# Reshaping a Nanobody Surface Against a HicA Family Toxin

The target is a bacterial HicA family toxin, the toxin half of a type II toxin-antitoxin system.

Target sequence: MGLTLKLREAERLLRRLGWEQAGDAKDLIWLYRAADGRMLLRTRMSKGRGDMKGNVASKFRAQLRLTEAEMREALADRLNDEDYLALLHRKGLA

Starting nanobody, numbered sequentially from its first residue: QVQLQESGGGLVEAGGSLRLSCLGSGLTDSINRMGWFRQAPGKEREFVASIRISTGSTNYADSVKGRFTISRDNAKNTVYLQMSSLKPEDTAVYYCAGYRAGFDGVWGQGTQVTVSS

The predicted pose of the binder on its target:
């Protein structure tokens, strides 16, 4: 996949999709909860400036349970938090 | 620390309406989602509705869709549950819940709602 993703963009994406930052600064953990409060997913992301490259970006996308096509839609702001939850339901993850 | 306090419960006739309130105090800035659950005697607590604070997106249990509305007033740090077309099966203790990332939920004391036929 070769996707390069700026950390600022990744953070904005997580917030737009409804992920929530948790844990202390060293872990930089993000969590996604179902509507009823049940924790469903987590991912780890560095803070600050810089890029995710190569395998790091691919792992990040996979942890969001998105295909490459879905990730492109999300980055283009065509997949909001409601769409994301619906997508997780269709995949049997929510 | 976060404290949640429900109010607005009571006795209402079937078909009636009632508005529950949940006032948050303390470190409420860390709350990312708030919701309502209910528990009828002899039953497990069940999800009713929630609202994601960052986006305003709402979710409802199928049993209350179209009858209940969750909303938020940022100025008063309060979440509401507007209940309409109430049925006897809505009778329960209603609990407000707040969720902080990485922590278990925080719960209020509960407020009784009784719907008479």
């Amino acid at each position: 996949m070769g996707l390069t993703l700026k950390l600022r963009e990744a953070e904005r994406l997580l917030r737009r999709l409804g992920w929530e930052q948790a844990g202390d600064a060293k872990d930089l953990i993000w969590l996604y909860r179902a509507a009823d409060g049940r924790m469903l997913l987590r991912t780890r992301m560095s803070k600050g400036r810089g890029d995710m490259k190569g395998n790091v970006a691919s792992k990040f996308r996979a942890q969001l349970r998105l295909t490459e096509a879905e990730m492109r839609e999300a980055l283009a702001d065509r997949l909001n938090d409601e769409d994301y939850l619906a997508l997780l339901h269709r995949k049997g993850l929510a | 620390q976060v404290q949640l306090q429900e109010s607005g419960g009571g006795l209402v006739e079937a078909g009636g309406s009632l508005r529950l309130s949940c006032l948050g105090s303390g470190l409420t800035d860390s709350i990312n989602r708030m919701g309502w659950f209910r528990q009828a005697p002899g039953k497990e607590r069940e999800f009713v509705a929630s609202i994601r604070i960052s986006t305003g997106s709402t979710n409802y249990a199928d049993s209350v869709k179209g009858r209940f509305t969750i909303s938020r007033d940022n100025a008063k740090n309060t979440v509401y549950l507007q209940m309409s077309s109430l049925k006897p099966e809505d009778t329960a203790v209603y609990y407000c819940a707040g969720y902080r990332a990485g922590f278990d939920g925080v719960w209020g004391q509960g407020t009784q709602v009784t719907v008479s036929s």

Every structure and every verdict on binding below was computed, the verdicts coming from a score of the predicted interface, and nothing was measured in a laboratory.

## 1. Tyr99→Arg

Round 1 scored the Tyr99→Arg variant of the starting design, and the predicted verdict was detrimental. Residue 99 lies in CDR3 of the binder. The mutation exchanged an aromatic ring carrying a hydroxyl for a long, flexible, positively charged chain. Neither version gave a binding pose that could be trusted, so no contact can be cited for either side chain. Loss of the ring may have mattered, though that is an inference from chemistry alone. The starting design remained the current lead, with Tyr99 in place.

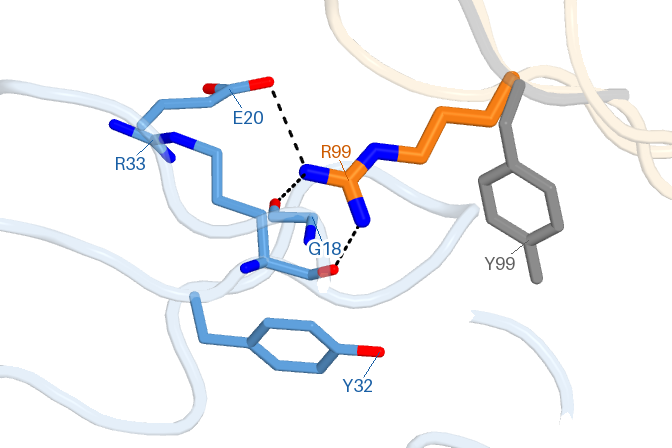
Close-up of Tyr99→Arg, with the old side chain in gray (old binder laid onto the new pose), the new one in orange, and the target's Gly18, Glu20, Tyr32 and Arg33 in blue. Each close-up shows one of several predicted models, with close polar atoms joined by dashes; the description keeps to bonds found in a majority of the models.

## 2. Ser54→Ile

For Ser54→Ile, the predicted effect on binding was listed as unfavorable. Residue 54 sits in CDR2, where the binder's small, polar serine gave way to a larger, purely hydrophobic side chain. The model did not settle on a dependable pose before or after the change, so the contacts leave the result unexplained. One possibility is that a greasy side chain suited this position less well than a small polar one. Ser54 was kept in the current lead.

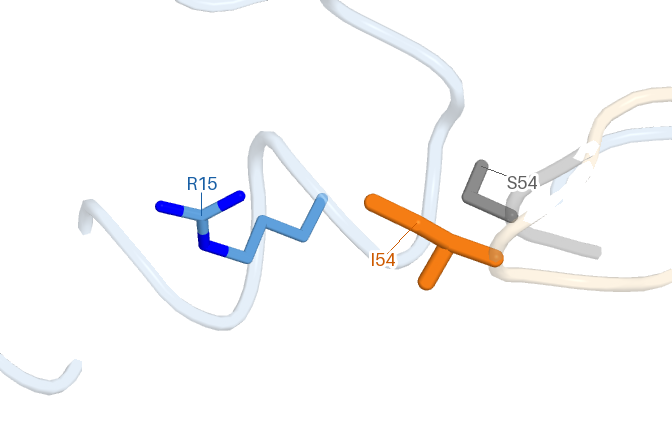
Close-up of Ser54→Ile, showing the target's Arg15.

## 3. Tyr99→Lys

The Tyr99→Lys variant's engagement with the target likely faded, according to the prediction. This mutation returned to binder position 99 in CDR3, again replacing the aromatic side chain with a flexible, positively charged one. As with arginine at the same position, there was no reliable pose from which to read contacts. Both substitutions removed the ring and added positive charge, so either change could have contributed; the two variants cannot separate them. The current lead kept Tyr99.

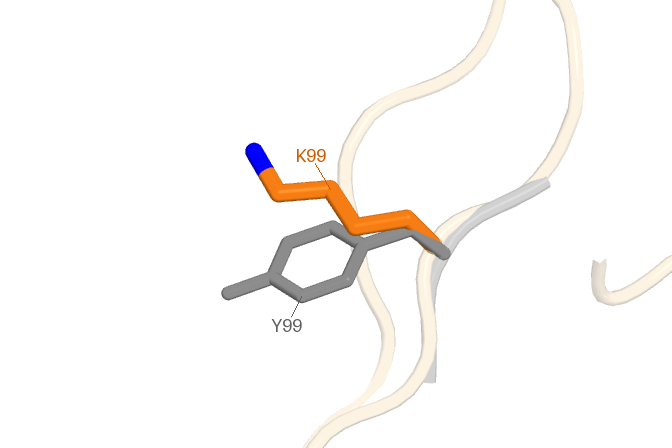
Close-up of Tyr99→Lys, with the old binder laid onto the new pose and no target residue near enough to be drawn.

## 4. Gly102→Phe

Round 4 scored the Gly102→Phe variant, with a predicted verdict of detrimental. Residue 102 is a glycine in the binder's CDR3, so the mutation placed a bulky aromatic group where there had been no side chain at all. The poses on both sides of the change were too uncertain to show what either residue touched. The added bulk may have been poorly accommodated, whether by the loop or by the target. The current lead went forward with Gly102.

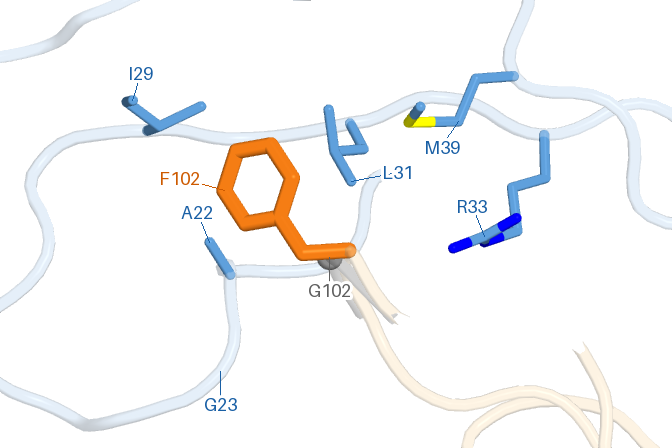
Close-up of Gly102→Phe, showing the target's Ala22, Gly23, Ile29, Leu31, Arg33 and Met39.

## 5. Asn59→Glu with Tyr99→Trp

For Asn59→Glu combined with Tyr99→Trp, the predicted effect on binding was listed as unfavorable. The first mutation, in CDR2, turned a neutral amide into a negatively charged side chain. The second, in CDR3, replaced one aromatic residue with a larger one that lacks tyrosine's hydroxyl. Since they were tested together, and without a trustworthy pose, the loss cannot be assigned to either. The result therefore does not show that tryptophan alone would fail at position 99. Neither mutation was carried forward.

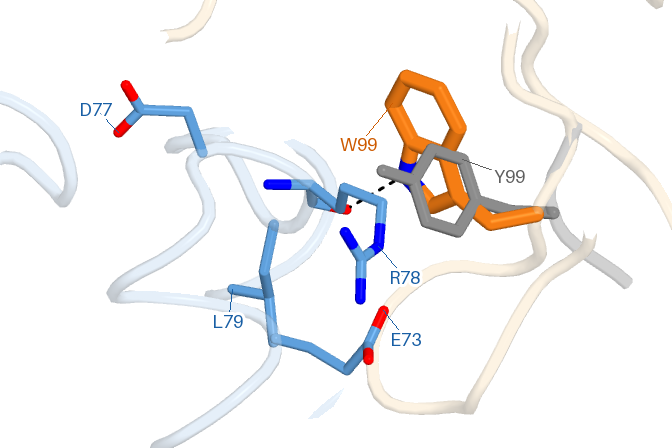
Close-up of the Tyr99→Trp part of the pair, with the old binder laid onto the new pose and the target's Glu73, Asp77, Arg78 and Leu79 shown.

## 6. Asn32→Tyr

The Asn32→Tyr variant's engagement with the target likely faded, again as a prediction. Residue 32 belongs to CDR1 of the binder. The mutation replaced a compact, polar amide with a much larger aromatic side chain. No firm pose was available for either version, so it is unknown which target residues, if any, asparagine had been serving. The extra size could have been unwelcome, but the contacts offer no test of that idea. Asn32 stayed in the current lead.

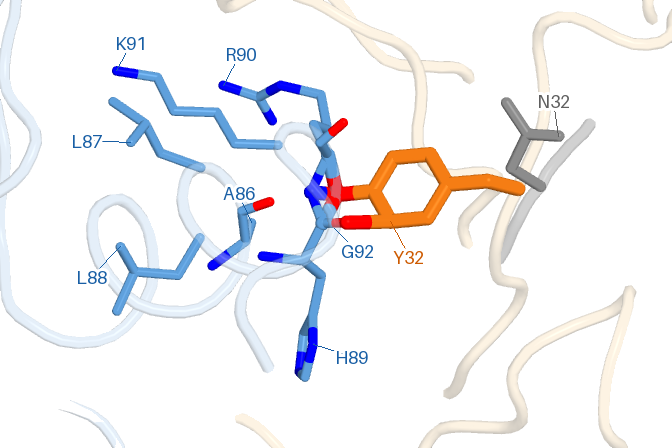
Close-up of Asn32→Tyr, with the old binder laid onto the new pose and the target's Ala86 to Gly92 shown.

## 7. Arg33→Lys

Round 7 scored the Arg33→Lys variant; the predicted verdict was detrimental. Binder residue 33 also lies in CDR1, and this was a conservative mutation, preserving the positive charge while giving up arginine's broader, more versatile hydrogen-bonding group. With no dependable pose before or after, the contacts could not show what that group had been doing. All that can be inferred is that keeping the charge was not enough to keep the predicted binding. The current lead retained its own Arg33.

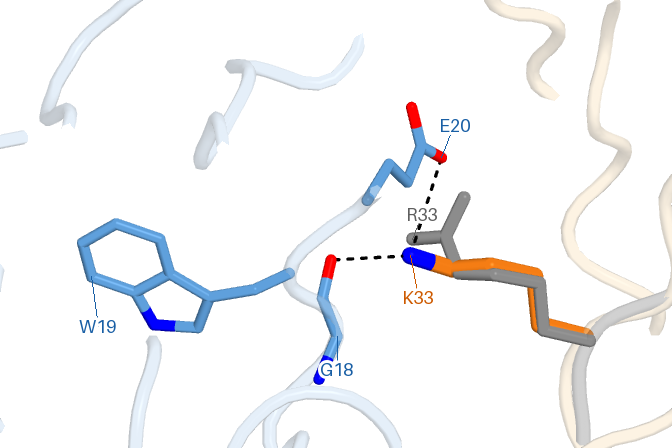
Close-up of the binder's Arg33→Lys, with the old binder laid onto the new pose and the target's Gly18, Trp19 and Glu20 shown.

## 8. Arg100→Leu

For Arg100→Leu, the predicted effect on binding was listed as unfavorable. In the binder's CDR3, a long, positively charged side chain was replaced by a shorter, hydrophobic one. The modelled poses were not secure enough to identify a partner for either residue. Loss of the positive charge is a reasonable suspect, because the target has acidic residues that such a charge could attract, but no particular pairing was seen. Arg100 remained in the current lead.

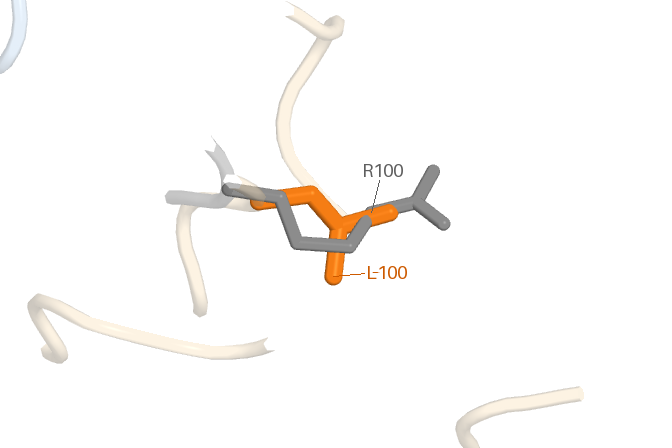
Close-up of Arg100→Leu, with no target residue near enough to be drawn.

## 9. Ala101→Tyr

The Ala101→Tyr variant's predicted engagement with the target likely faded. The mutation took one of the smallest side chains in the binder's CDR3 and replaced it with a large aromatic one. Tyrosine can offer a ring and a hydroxyl, but it also needs far more room than alanine. Crowding is therefore a plausible cause, although neither version had a pose sound enough to confirm it. The current lead continued with Ala101.

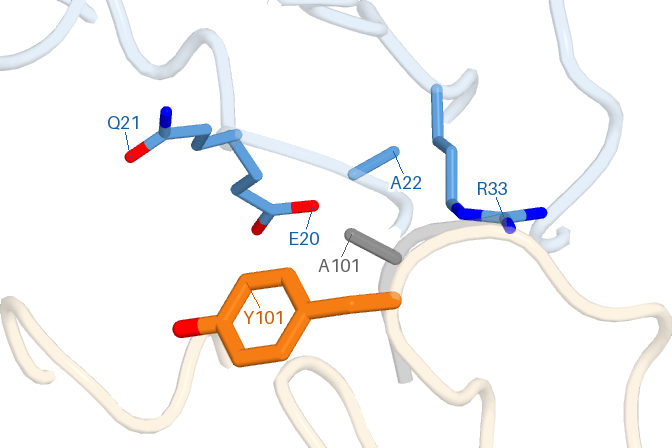
Close-up of Ala101→Tyr, showing the target's Glu20, Gln21, Ala22 and Arg33.

## 10. Gly102→Asn

Round 10 scored the Gly102→Asn variant, and the predicted verdict was detrimental. This was a second substitution at the CDR3 glycine, now with a modest polar side chain instead of a bulky aromatic one. Once more, uncertain poses left the contacts silent. Phenylalanine and asparagine differ greatly in polarity, but both add a side chain where glycine has none. That shared feature may explain why neither was favored. Gly102 was retained.

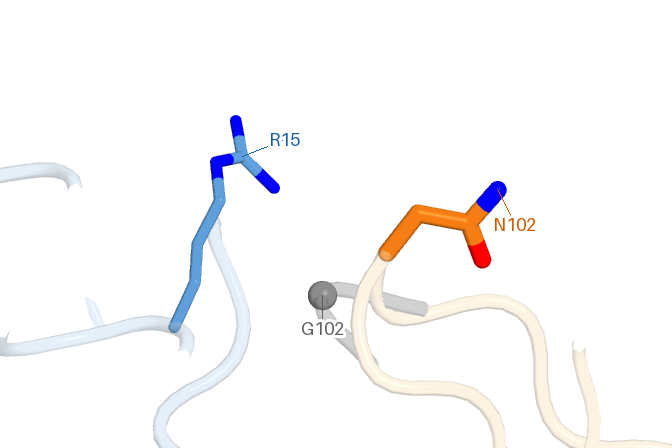
Close-up of Gly102→Asn, with the old binder laid onto the new pose and the target's Arg15 shown.

## 11. Ser50→Lys with Arg100→His

For Ser50→Lys combined with Arg100→His, the predicted effect on binding was listed as unfavorable. The first mutation put a long, positively charged chain in place of a small hydroxyl-bearing one in CDR2. The second replaced a fully charged CDR3 arginine with histidine, which is mostly neutral near physiological pH. Weakening the charge at position 100 would fit the earlier result with leucine, but the lysine could equally have caused the loss. No trustworthy pose separated the two effects, and both original residues stayed.

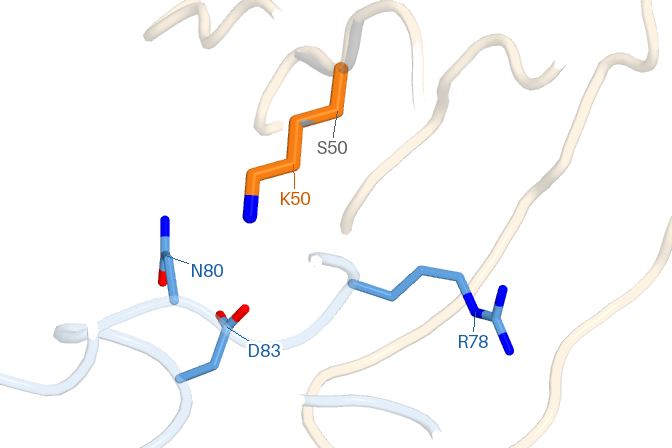
Close-up of the Ser50→Lys part of the pair, with the old binder laid onto the new pose and the target's Arg78, Asn80 and Asp83 shown.

## 12. Phe103→Tyr

The Phe103→Tyr variant's engagement with the target likely intensified. In the binder's CDR3, the mutation kept the aromatic ring and added a hydroxyl. The starting design had offered no dependable pose, whereas the new model showed the backbone of Tyr103 hydrogen-bonded to the target's Arg33. That bond came from the main chain, not from the new hydroxyl, so the contacts do not directly explain why tyrosine was better. Phe103→Tyr was carried forward, making this variant the current lead.

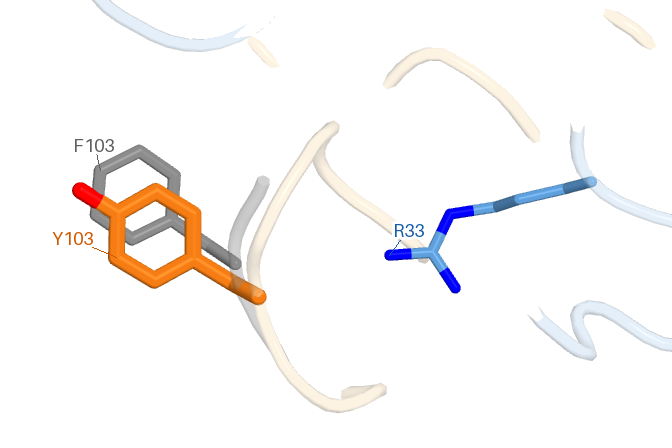
Close-up of Phe103→Tyr, showing the target's Arg33.

## 13. Arg33→Leu

Round 13 scored the Arg33→Leu variant of the new lead; the predicted verdict was strongly beneficial. In the lead, the binder's Arg33 in CDR1 had hydrogen-bonded to the backbone of the target's Ala34 and Ala35 and lain against Ala35. Leu33 gave up those bonds and instead rested against the target's own Arg33.

Elsewhere, the binder's Arg52 lost a salt bridge with the target's Glu20 and gained a hydrogen bond to the backbone of the target's Arg33. A likely reason for the large gain is that leucine removed a positive charge from beside a positively charged target residue. The earlier lysine had kept that charge. Arg33→Leu joined Phe103→Tyr in the current lead.

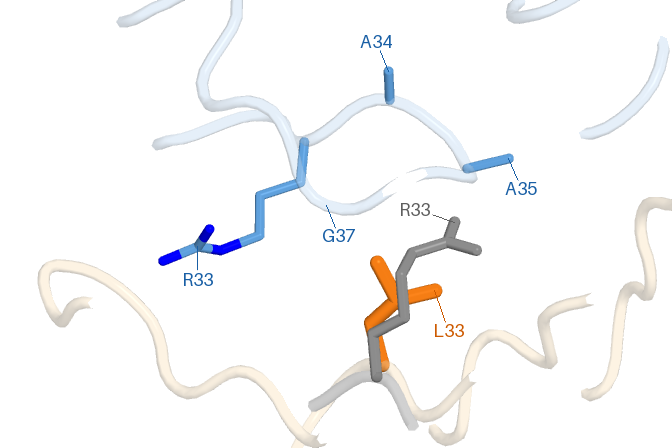
Close-up of the binder's Arg33→Leu, showing the target's Arg33, Ala34, Ala35 and Gly37.

## 14. Tyr99→Phe

For Tyr99→Phe, the predicted effect on binding was listed as null. The mutation removed only the hydroxyl from this CDR3 side chain. In the lead, Tyr99 had rested against the target's Arg33 and Gly37 while hydrogen-bonding to the backbone of Asp36. Phe99 kept the contacts with Arg33 and Gly37 but lost the hydrogen bond.

The simplest inference is that the ring contributed more here than the hydroxyl. This agrees with the poorer predictions for arginine and lysine, which have no ring; the tryptophan test remains unresolved because of its partner mutation. With no predicted gain, phenylalanine was not adopted, and Tyr99 stayed.

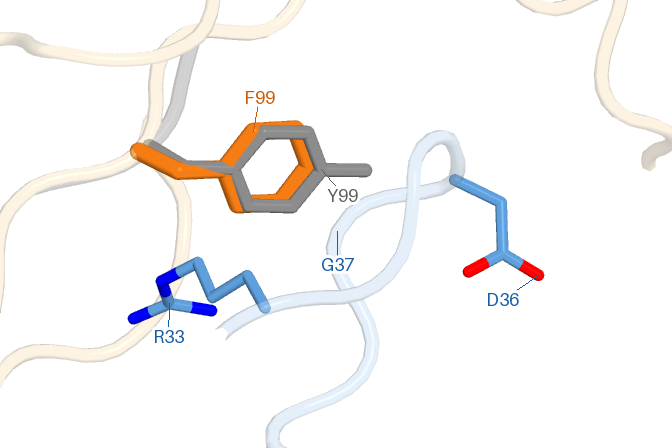
Close-up of Tyr99→Phe, showing the target's Arg33, Asp36 and Gly37.

## 15. Thr58→Arg with Asn59→Phe

The engagement of the variant carrying Thr58→Arg and Asn59→Phe likely intensified, by the same kind of prediction. Both residues lie in CDR2. Thr58 had made only marginal contact with the target's Glu82, and Arg58 did no more. Asn59 had rested against Ala35; Phe59 kept that contact and extended it to Glu82 and Leu85.

Nearby, the binder's Arg52 gained contact and a salt bridge with the target's Asp81, and Ser57 also came up against Asp81. The broader hydrophobic surface of Phe59 probably helped, but the mutations were never separated, so Arg58 may have contributed too. Both were carried forward into the current lead.

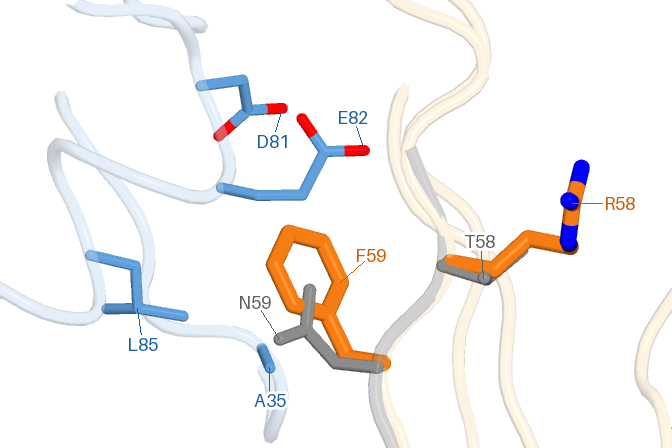
Close-up of Thr58→Arg and Asn59→Phe, showing the target's Ala35, Asp81, Glu82 and Leu85.

## 16. Arg52→Gln

Round 16 scored the Arg52→Gln variant, with a predicted verdict of detrimental. In the lead, this CDR2 arginine touched the target's Gly18, Tyr32 and Asp81, formed a salt bridge with Asp81, and hydrogen-bonded to Tyr32 and to the backbone of Arg33. Gln52 retained only slight contact with Gly18, Glu20 and Asp81.

Other contacts disappeared as well: Ser57 against Asp81, Tyr99's hydrogen bond to the backbone of Asp36, and Ala101 against Ala22. Glutamine is polar but uncharged, so it could not replace the salt bridge, which probably accounts for part of the loss. Arg52 was kept.

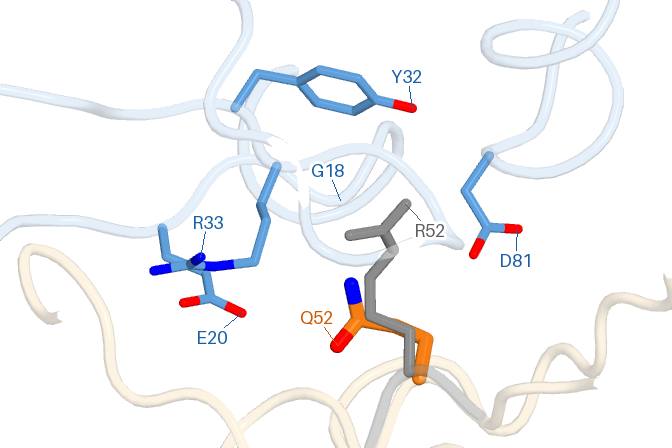
Close-up of Arg52→Gln, showing the target's Gly18, Glu20, Tyr32, Arg33 and Asp81.

## The final design

The best design overall was the lead from round 15, carrying Arg33→Leu, Thr58→Arg, Asn59→Phe and Phe103→Tyr. Its predicted binding was far better than that of the starting nanobody, and its modelled interface was confident.

Final nanobody sequence: QVQLQESGGGLVEAGGSLRLSCLGSGLTDSINLMGWFRQAPGKEREFVASIRISTGSRFYADSVKGRFTISRDNAKNTVYLQMSSLKPEDTAVYYCAGYRAGYDGVWGQGTQVTVSS

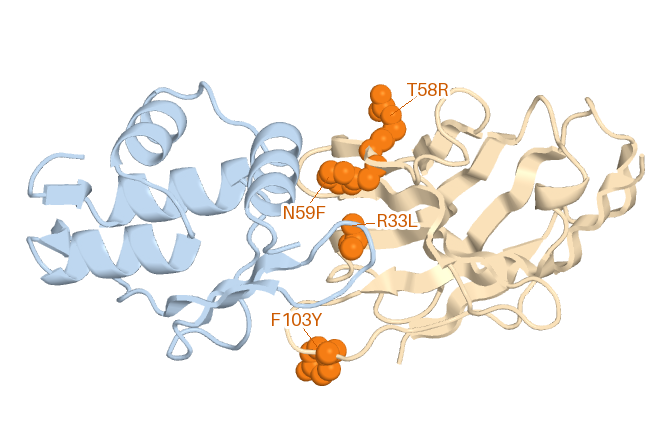
The whole final complex, with the target in pale blue, the binder in pale orange, and the side chains that differ from the start as orange spheres.

## What this target wants from a binder

The predictions favor a binder that fits around the target's Arg33 and neighboring loop while answering the acidic residues on either side. At binder position 33, they favor an uncharged, hydrophobic side chain such as leucine beside the target's Arg33; lysine did poorly there, and the original arginine was surpassed. Position 52 calls for arginine, whose charge can meet Asp81. Position 59 appears to suit a broad hydrophobic residue reaching Ala35 and Leu85, though phenylalanine was tested only alongside Arg58.

In CDR3, an aromatic ring is favored at position 99, with the hydroxyl apparently optional. Arg100 is best kept, and its backbone, like that of Tyr103, hydrogen-bonds to the target's Arg33. Position 101 favors a small residue, and 102 favors glycine. Tyrosine is preferred to phenylalanine at 103, for reasons the contacts leave open.

Small polar residues also have a place. In the final model, Asn32 hydrogen-bonds to Glu20, Ser50 to the backbone of Ala35, and Thr55 and Ser57 to Asp81. Tyrosine was unfavorable at 32 and isoleucine at 54, while lysine at 50 was tried only in a losing pair. Thr55 and Ser57 were never varied, so their importance is inferred from contacts alone.

The predictions advise against positive charge at 33 or 99, added bulk at 101 or 102, and loss of the charge at 52.